Designing a minibinder against an ArsR family regulator

The target is an ArsR family DNA-binding transcriptional regulator from Asanoa, possibly just one domain of it.

Target sequence: MTTMPQPSREQLDISRVLEALSNPIRQRVVAQLAATTDFRFTCGELLPDLPKSTATHHWRMLRDSGVVGVQRNGREFRAALRRDDLDARFPGLLDAVLTAVVPAHTELS

Starting binder: SSRARAPDRALVERLIRILKELKKRADGGGNRKERKKARKAIIVVVVIAMNSGNPEVLRLLEKMLSKDFLREVKRYMKKFRREWIRIRRRG

Structure prediction before any mutation:
């Protein structure tokens, strides 16, 4: 299992993090990941209905910003939220973003 | 994030510093792509602040942001909402 390249905690940049969280598709992925703390979700499970190039773009945005970590195991890629790093660098920000941008419950159920 | 719905003092101060920095980038002489990225980040900060319901934060935003900025952010919020609804229909 190999962790894909990502910024260190100290390299996290607030504007890149905010930009990564400015898109509804990426917000939905992050909201789903926020329900767990491990690498249980494959990247394919999280974005199953997008063209590969579009999905690759979104994963690059999330990974390069440091919002999400991705681990490769063979040909599987699994994602997890980098909550501890985000909370250490930007206390309270992740939760504030998710509360503000995730639609009301009716949109998710 | 409870009480969640109102960010604490430290977060509010951080949001204000972030907003000031982002505004410099959005208004600066950098290329168009970088300015657009800064504007997207500003929208997220303002959405957080508006969702908090904190009158102090809202008053500060009105002092810091021009009418033009506020109009642009509100346009983005409408567009953002429509895109989210559209994506939900597909998913």
């Amino acid at each position: 299992m190999t962790t894909m390249p990502q910024p260190s905690r100290e390299q996290l940049d607030i504007s890149r993090v905010l930009e990564a969280l400015s898109n509804p598709i990426r917000q939905r992925v992050v909201a789903q990941l926020a329900a767990t703390t491990d690498f249980r979700f494959t990247c394919g499970e999280l974005l199953p209905d997008l063209p590969k190039s579009t999905a690759t773009h979104h994963w690059r945005m999330l990974r390069d910003s440091g919002v999400v970590g991705v681990q490769r195991n063979g040909r599987e890629f699994r994602a997890a939220l980098r909550r501890d790093d985000l909370d250490a660098r930007f206390p309270g920000l992740l939760d504030a973003v998710l509360t503000a941008v995730v639609p009301a419950h009716t949109e998710l159920s | 994030s409870s009480r969640a719905r109102a960010p604490d003092r430290a977060l509010v101060e951080r949001l204000i510093r972030i907003l000031k920095e982002l505004k410099k980038r959005a208004d600066g002489g950098g290329n168009r792509k970088e300015r657009k990225k800064a504007r997207k980040a500003i929208i997220v900060v303002v959405v957080i602040a508006m969702n908090s319901g904190n009158p102090e934060v809202l008053r500060l935003l009105e002092k810091m942001l021009s009418k033009d900025f506020l109009r642009e952010v509100k346009r983005y919020m409408k567009k953002f909402r429509r895109e989210w609804i559209r994506i939900r229909r597909r998913g």

Every structure and binding effect described here comes from a model's predictions, and none has been measured.

We begin with Leu22Gln, in the binder's first helix, where the leucine only grazes the target's Ser15 and Leu18. The mutant is predicted to bind much worse than the starting design, which remains the incumbent. The model cannot place it reliably on the target. So light a contact hardly explains this, though the leucine may also help hold the binder's helices together.

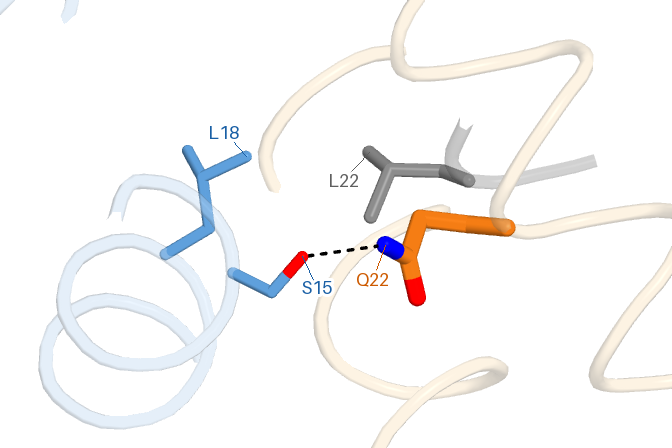
Leu22Gln near target Ser15 and Leu18, with the old side chain gray, the new one orange and target residues blue. Only one of the repeated predictions is pictured each time, with dashes for its possible hydrogen bonds; a bond that most other predictions lack is treated as absent in the text.

Now take Trp84Asp, in the fourth helix. The tryptophan lies against the target's Arg28 and Pro103. We expect a much weaker binder, and the incumbent stays. Again no dependable pose emerges. A short, charged aspartate probably cannot replace the broad surface that the ring offers to a proline and an arginine.

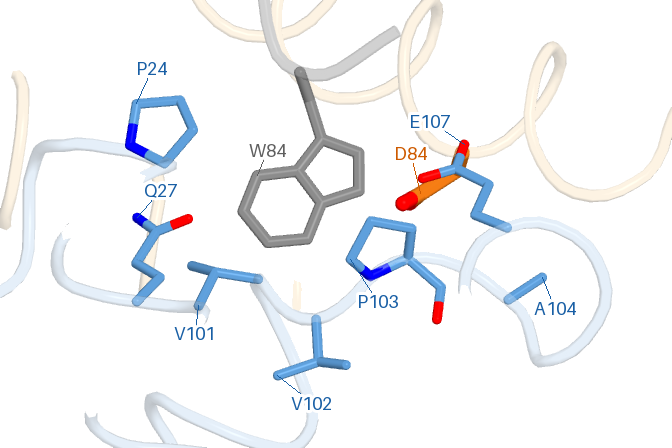
Trp84Asp overlaid beside target Pro24, Gln27, Val101 and Pro103.

One turn back along that helix is Phe80Thr, replacing a ring that rests on the target's Pro24, Gln27 and Val101. This mutant is predicted to bind much better and becomes the incumbent. Threonine just brushes Pro24 and Gln27, but the binder's Trp84 gains a hydrogen bond to that glutamine. Perhaps the phenylalanine crowds the site, and a smaller residue lets the tryptophan settle.

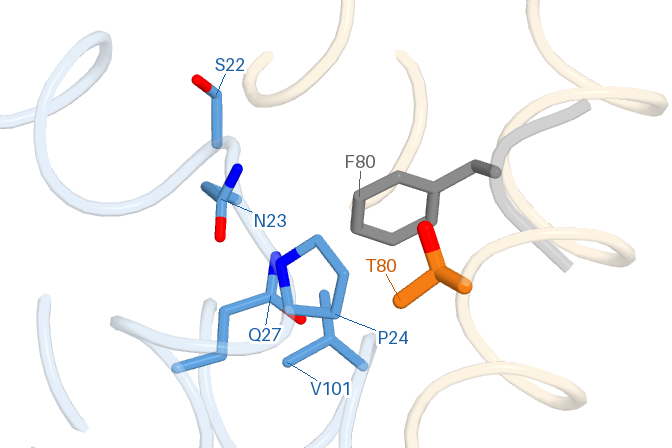
Phe80Thr with target Pro24, Gln27 and Val101.

Pro7Arg + Leu11Gln changes the first helix, where the proline barely reaches the target's Ala96 and the leucine sits on its Gly92 and Leu93. The pair is predicted to bind better, so we carry both forward. Arg7 has no lasting contact, and Gln11 only skims the target. The gains are elsewhere: binder Arg14 hydrogen-bonds to the backbone of target Pro91, binder Arg25 forms a salt bridge with target Asp13, and binder Ile85 meets target Leu108. The binder may sit a little differently, but we cannot credit either mutation alone.

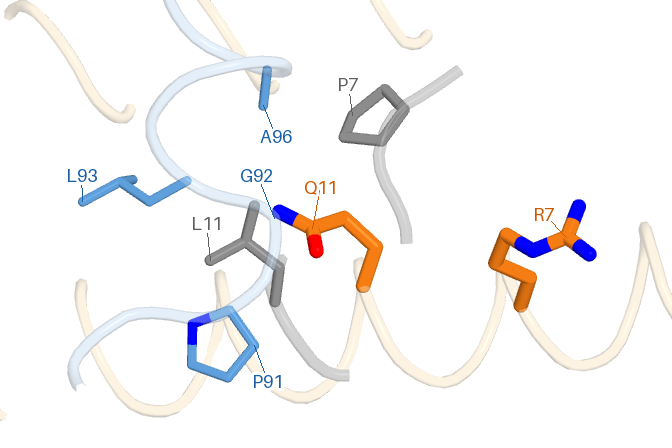
Pro7Arg + Leu11Gln with target Pro91, Gly92, Leu93 and Ala96.

Arg14Val replaces that first-helix arginine, which both packs against the target's Pro91 and bonds to its backbone. The result is expected to be a much weaker binder, and we keep the arginine. Valine makes no persistent contact, and the binder's Ile85 loses target Leu108. Reaching this loop seems to take a long side chain with a hydrogen-bond donor, and valine offers neither.

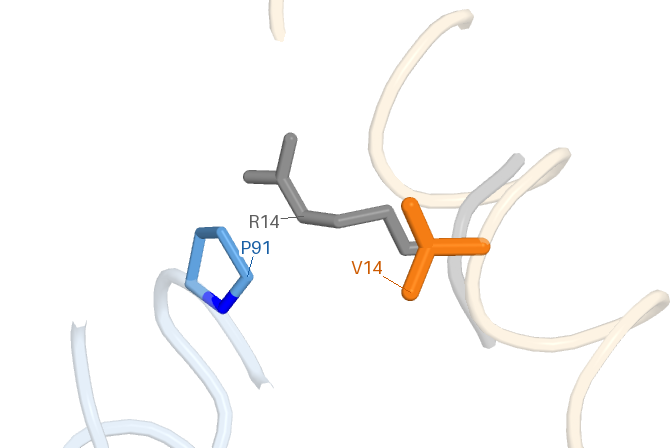
Arg14Val beside target Pro91.

Next comes Lys37Arg + Ser52Ile + Tyr76Phe + Arg88Met. In the second helix, Lys37 touches the target's Glu19 and lies near its positively charged Arg16, while Ser52 has no steady partner. In the fourth, Tyr76 rests on target Ser22 and hydrogen-bonds to its backbone and to Gln27. Binder Arg88 bonds to the backbone of target Pro103 and touches Leu108.

This is expected to be a stronger binder, and all four mutations enter the incumbent. Arg37 spreads over the target's Ser15, Arg16 and Glu19, forming a salt bridge with the glutamate despite the like charge nearby. Phe76 and Met88 keep their packing without the hydrogen bonds, Ile52 has no regular contact, and binder Ile85 leaves target Leu108. The salt bridge is a plausible source of the gain, but it is not tested alone.

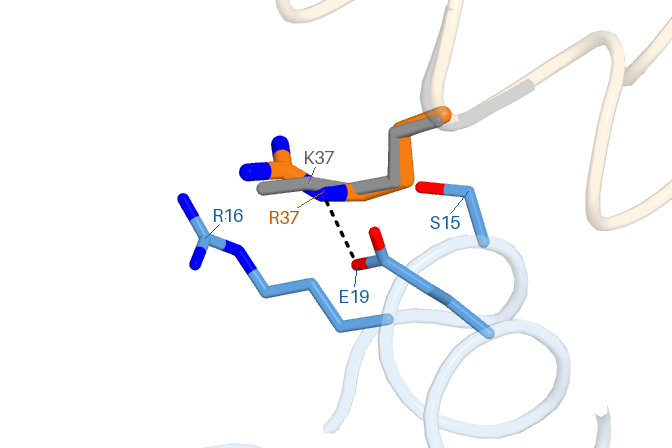
Lys37Arg with target Ser15, Arg16 and Glu19.

Consider Arg14Phe + Ala41Leu + Val45Trp + Asn51Gln. Arg14 holds the target's Pro91. Along the binder's second helix, Ala41 sits on target Ser15 and Leu18, Val45 grazes Leu18, and Asn51 meets Ala100. The mutant is predicted to bind much worse and is set aside. It docks differently, with Phe14 and Trp45 both on the target's Leu18 and Val97, Leu41 over by its Ala96, and Gln51 out of contact. Added bulk on a close-fitting face, the loss of the arginine, or both could be responsible.

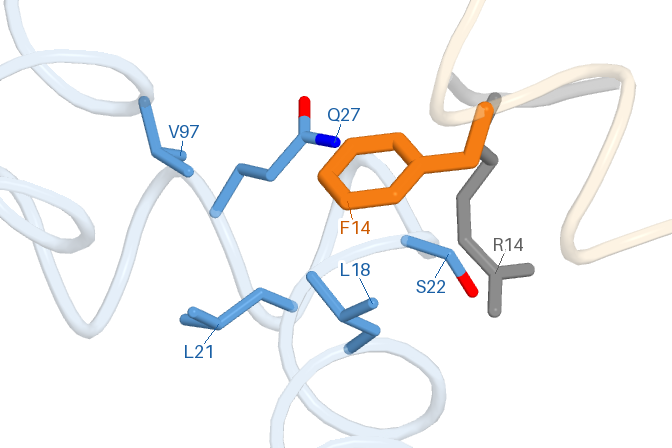
Arg14Phe in an overlay of the two binders, with target Leu18, Leu21, Ser22 and Val97.

Ala41Glu + Val44Gly stays in the second helix. The alanine contacts the target's Ser15 and Leu18, and the valine its Leu18, Ser22 and Val97. Here the prediction is for much worse binding, with no reliable pose, so the incumbent stands. Glutamate would bring a charge against a leucine, while glycine removes packing and tends to loosen a helix. Either could do the damage.

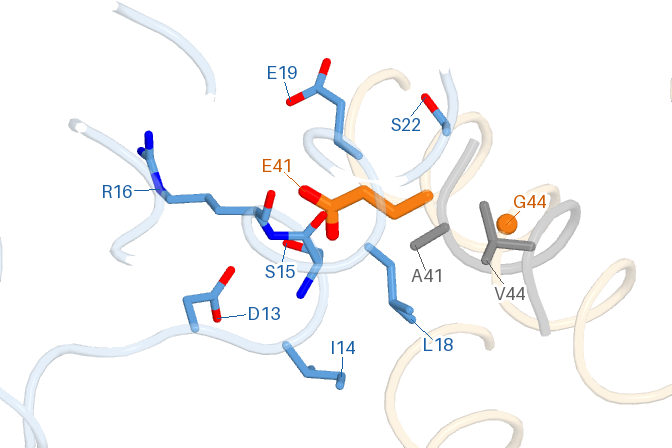
Ala41Glu + Val44Gly overlaid near target Ser15, Leu18, Glu19 and Ser22.

In Ile48Phe + Arg81Asn, the second-helix isoleucine lies on the target's Ala96 and Val97, and the fourth-helix arginine pairs with its Glu107. We expect a much weaker binder and keep neither mutation. Phe48 shifts to target Val97 and Ala100, and Asn81 loses the salt bridge. Some packing appears elsewhere, but binder Lys40 leaves target Glu19 and binder Met88 leaves target Leu108. The ring may disturb the fit, though the lost charge pair could also matter.

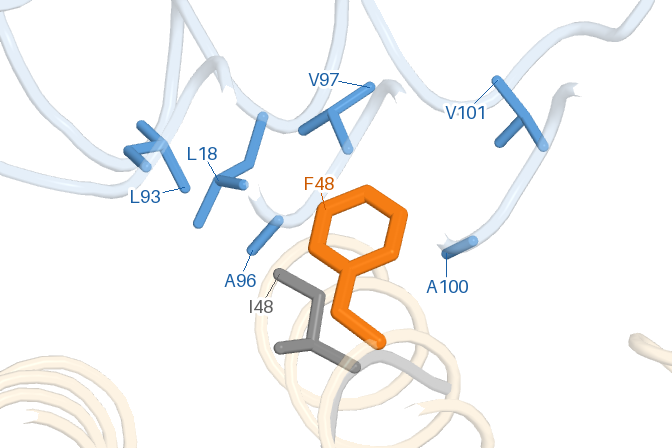
Ile48Phe with target Ala96, Val97 and Ala100.

Phe76Tyr + Ile87Val alters two fourth-helix residues, the first touching the target's Ser22 and the second its Pro24 and Arg28. Predicted binding is about the same, and the incumbent stays. Tyr76 recovers its hydrogen bonds to target Ser22 and Gln27, while Val87 keeps only Arg28. Binder Ile85 and Arg89 reach target Leu108, but binder Trp84 loses a hydrogen bond to the backbone of target Val101. The gains and losses may simply cancel.

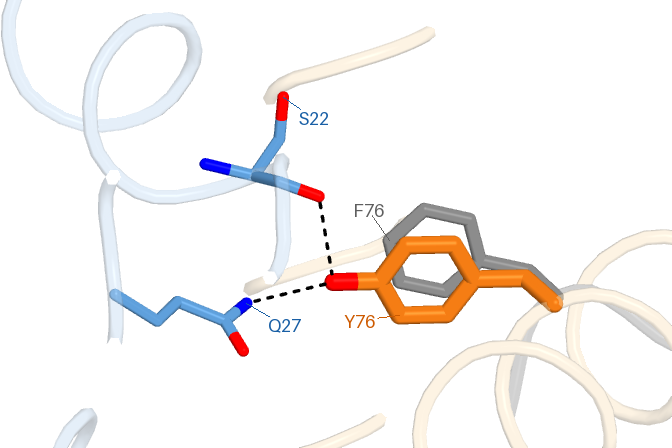
Phe76Tyr with target Ser22 and Gln27.

Now Asn51Gln comes alone, lengthening the second-helix residue that rests on the target's Ala100. It is predicted to bind about as well, so we retain the asparagine. Glutamine makes the same contact, and binder Val47 joins it there. This spot apparently accepts either amide, which suggests that the other mutations drove the earlier change of pose.

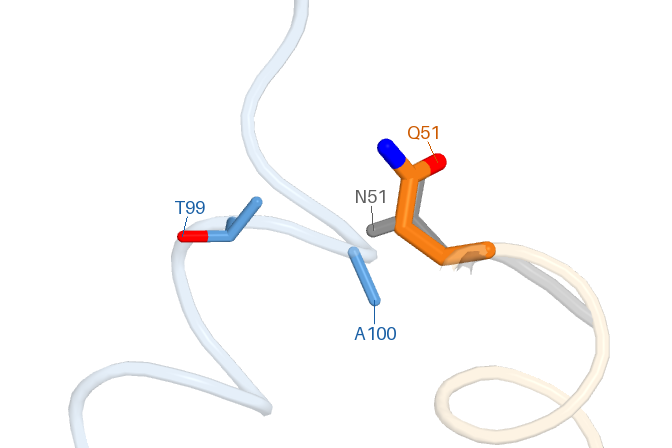
Asn51Gln beside target Thr99 and Ala100.

With Ile48Met + Phe76Glu, we change the isoleucine on the target's Ala96 and Val97 and the ring on its Ser22. The mutant is expected to be a weaker binder and is dropped. Met48 actually reaches further, adding target Leu93 and Ala100. But Glu76 has no steady contact, binder Lys40 leaves target Ser22, and binder Trp84 loses its bond to target Val101. Uncovering the serine may be costly, or flexible methionine may fit less well than isoleucine.

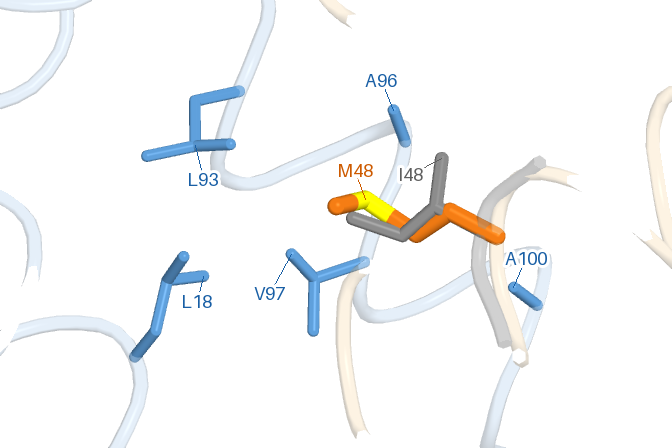
Ile48Met with target Leu93, Ala96, Val97 and Ala100.

Back in the first helix, Gln11Thr replaces a residue that scarcely touches the target's Ala96. Binding is predicted to be essentially unchanged, and the glutamine stays. Threonine makes the same faint contact, as we might expect of a position on the rim of the interface.

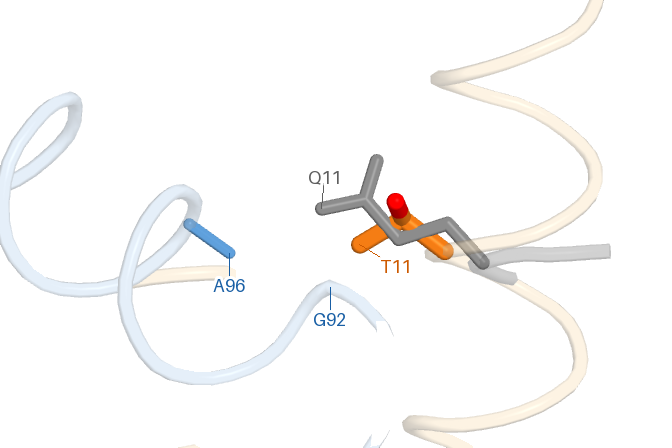
Gln11Thr near target Gly92 and Ala96.

Then we have Lys40Asn + Ala41Gly + Val44Ala + Arg81Phe. The three second-helix residues together cover the target's Ser15, Leu18, Glu19, Ser22 and Val97, and Arg81 pairs with its Glu107. This mutant is predicted to bind much worse, leaving the incumbent in place. The pose changes: Asn40, Gly41 and Ala44 move toward the target's stretch from Pro91 to Ala96, and Phe81 finds no partner. Shrinking three neighbors probably erases the shape that positions the helix, although the salt bridge goes too.

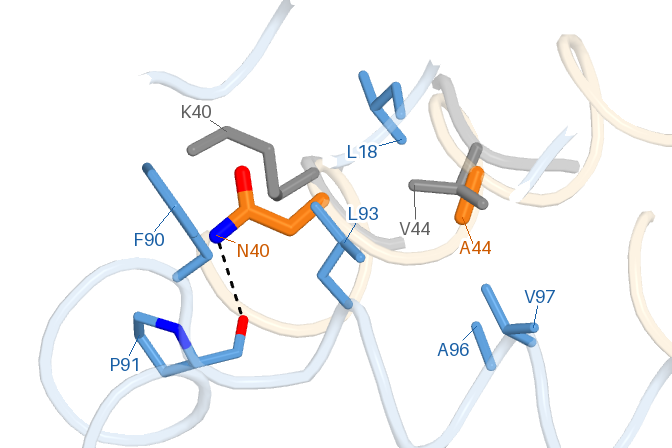
Val44Ala and Lys40Asn in an overlay of the two binders, with target Leu18, Pro91 and Leu93.

Arg14Val + Arg37Lys replaces two arginines, one bonded to the target's Pro91 and the other spanning its Ser15, Arg16 and Glu19. We expect a much weaker binder, and both arginines stay. The model finds no convincing pose. Since Arg14Val is already very costly alone in an earlier design, this tells us little about the lysine.

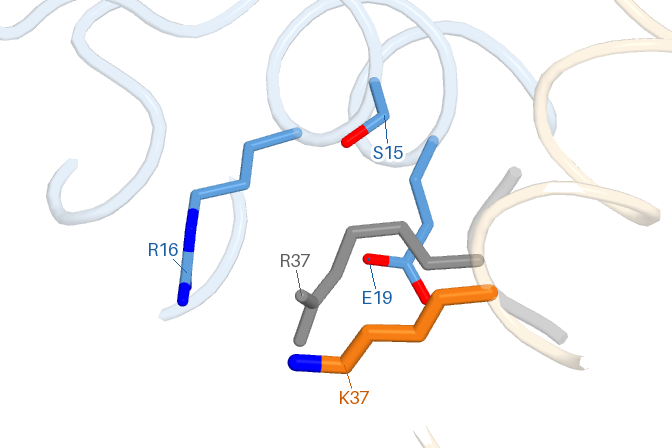
Arg37Lys overlaid near target Ser15, Arg16 and Glu19.

Ile48Phe now appears by itself, at the second-helix contact with the target's Ala96 and Val97. It is predicted to bind much worse, and we keep the isoleucine. No trustworthy pose is found. So this mutation suffices for a large loss even with binder Arg81 present, probably because a rigid ring is too bulky between the two helices.

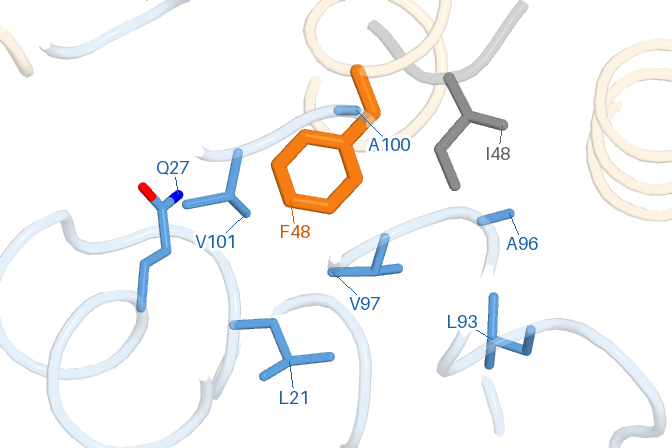
Ile48Phe with target Leu93, Ala96, Val97 and Ala100.

Turn to Arg25Thr + Trp84Phe. The first-helix arginine pairs with the target's Asp13 and hydrogen-bonds to its Ser15. The tryptophan packs against target Gln27, Arg28, Val102 and Pro103, with hydrogen bonds to Gln27 and the Val101 backbone. The pair is predicted to bind worse and is not kept. Thr25 loses contact, and Phe84 preserves the packing but neither hydrogen bond, having no ring nitrogen. Lost polar contacts at either site could explain the decline.

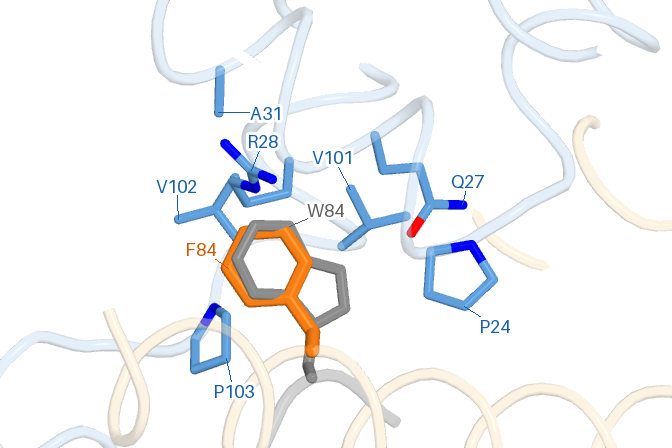
Trp84Phe with target Gln27, Arg28, Val101, Val102 and Pro103.

In Ala4Val + Val12Ala + Arg25Glu + Phe76His, the first two positions, both in the first helix, have no regular target contact. Arg25 holds the target's Asp13 and Ser15, and Phe76 its Ser22. Predicted binding is about level with the incumbent, which we keep. Val4 and Ala12 remain out of contact, His76 grazes target Ser22, and Glu25 puts a negative charge near target Asp13. Unless the other mutations compensate, that salt bridge is dispensable, which points toward Trp84Phe in the previous mutant.

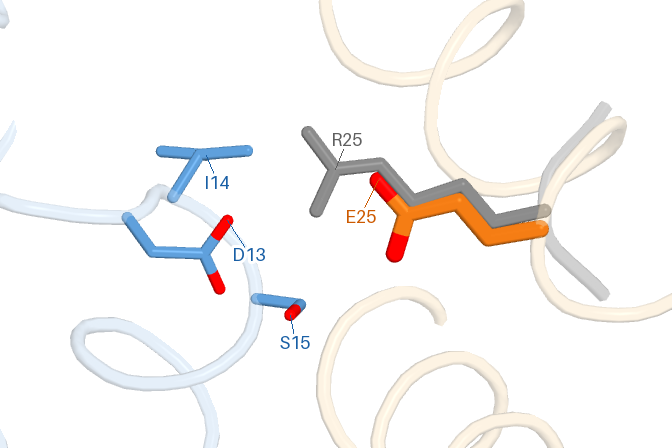
Arg25Glu with target Asp13, Ile14 and Ser15.

Phe76Thr + Arg81His + Glu83Met + Trp84Phe lies wholly in the fourth helix. The old residues contact, respectively, the target's Ser22, its Glu107, its Pro24 and the pocket from Gln27 to Pro103. This is expected to be a weaker binder, so the incumbent stands. Thr76 and His81 lose their contacts, Met83 stays on target Pro24, and Phe84 again packs without hydrogen bonds. Binder Lys40 gains a salt bridge to target Glu19 but leaves Ser22. The result fits a preference for tryptophan, without isolating it.

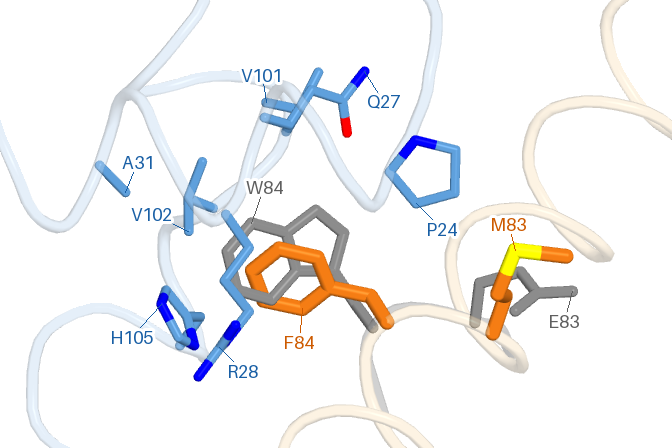
Trp84Phe and Glu83Met with target Pro24, Gln27, Arg28 and Val101.

The best design, then, carries Pro7Arg + Leu11Gln + Lys37Arg + Ser52Ile + Tyr76Phe + Phe80Thr + Arg88Met. It is predicted to bind much better than the start, with a confidently modelled interface.

Final binder: SSRARARDRAQVERLIRILKELKKRADGGGNRKERKRARKAIIVVVVIAMNIGNPEVLRLLEKMLSKDFLREVKRFMKKTRREWIRIMRRG

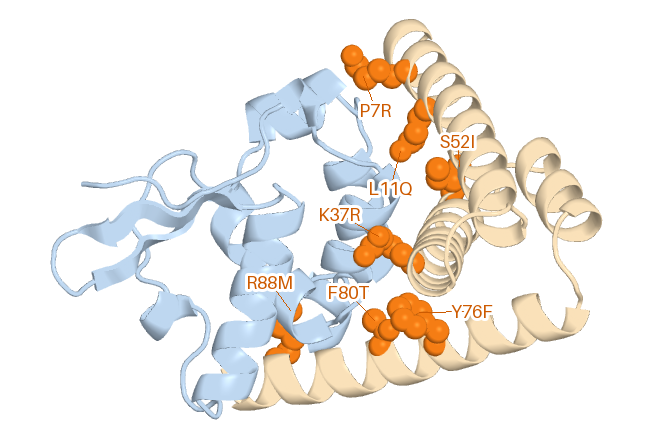
The final complex, with the target pale blue, the binder pale orange and side chains that differ from the start as orange spheres.

So what does this target want? Against its Leu18, Ala96 and Val97, the predictions favor a closely fitted second helix, with binder Ala41, Val44 and Ile48. They argue against a phenylalanine at 48, and mutants that enlarge, shrink or charge the other two fare badly, though always alongside further changes. In the fourth helix, they favor a small threonine over phenylalanine at binder position 80, and tryptophan at 84, where it can both pack and hydrogen-bond around the target's Gln27 and Arg28. Aspartate there is one to avoid.

Around that center, the predictions favor binder Arg14 reaching the backbone of target Pro91, and leucine over glutamine at binder position 22. More tentatively, they support binder Arg37 and Arg81 opposite the target's Glu19 and Glu107, and an aromatic ring at binder position 76 over its Ser22. Binder positions 11 and 51 accept similar polar residues, and 25 appears forgiving. Throughout, the predictions favor side chains that fit their site over those that merely touch more of the target.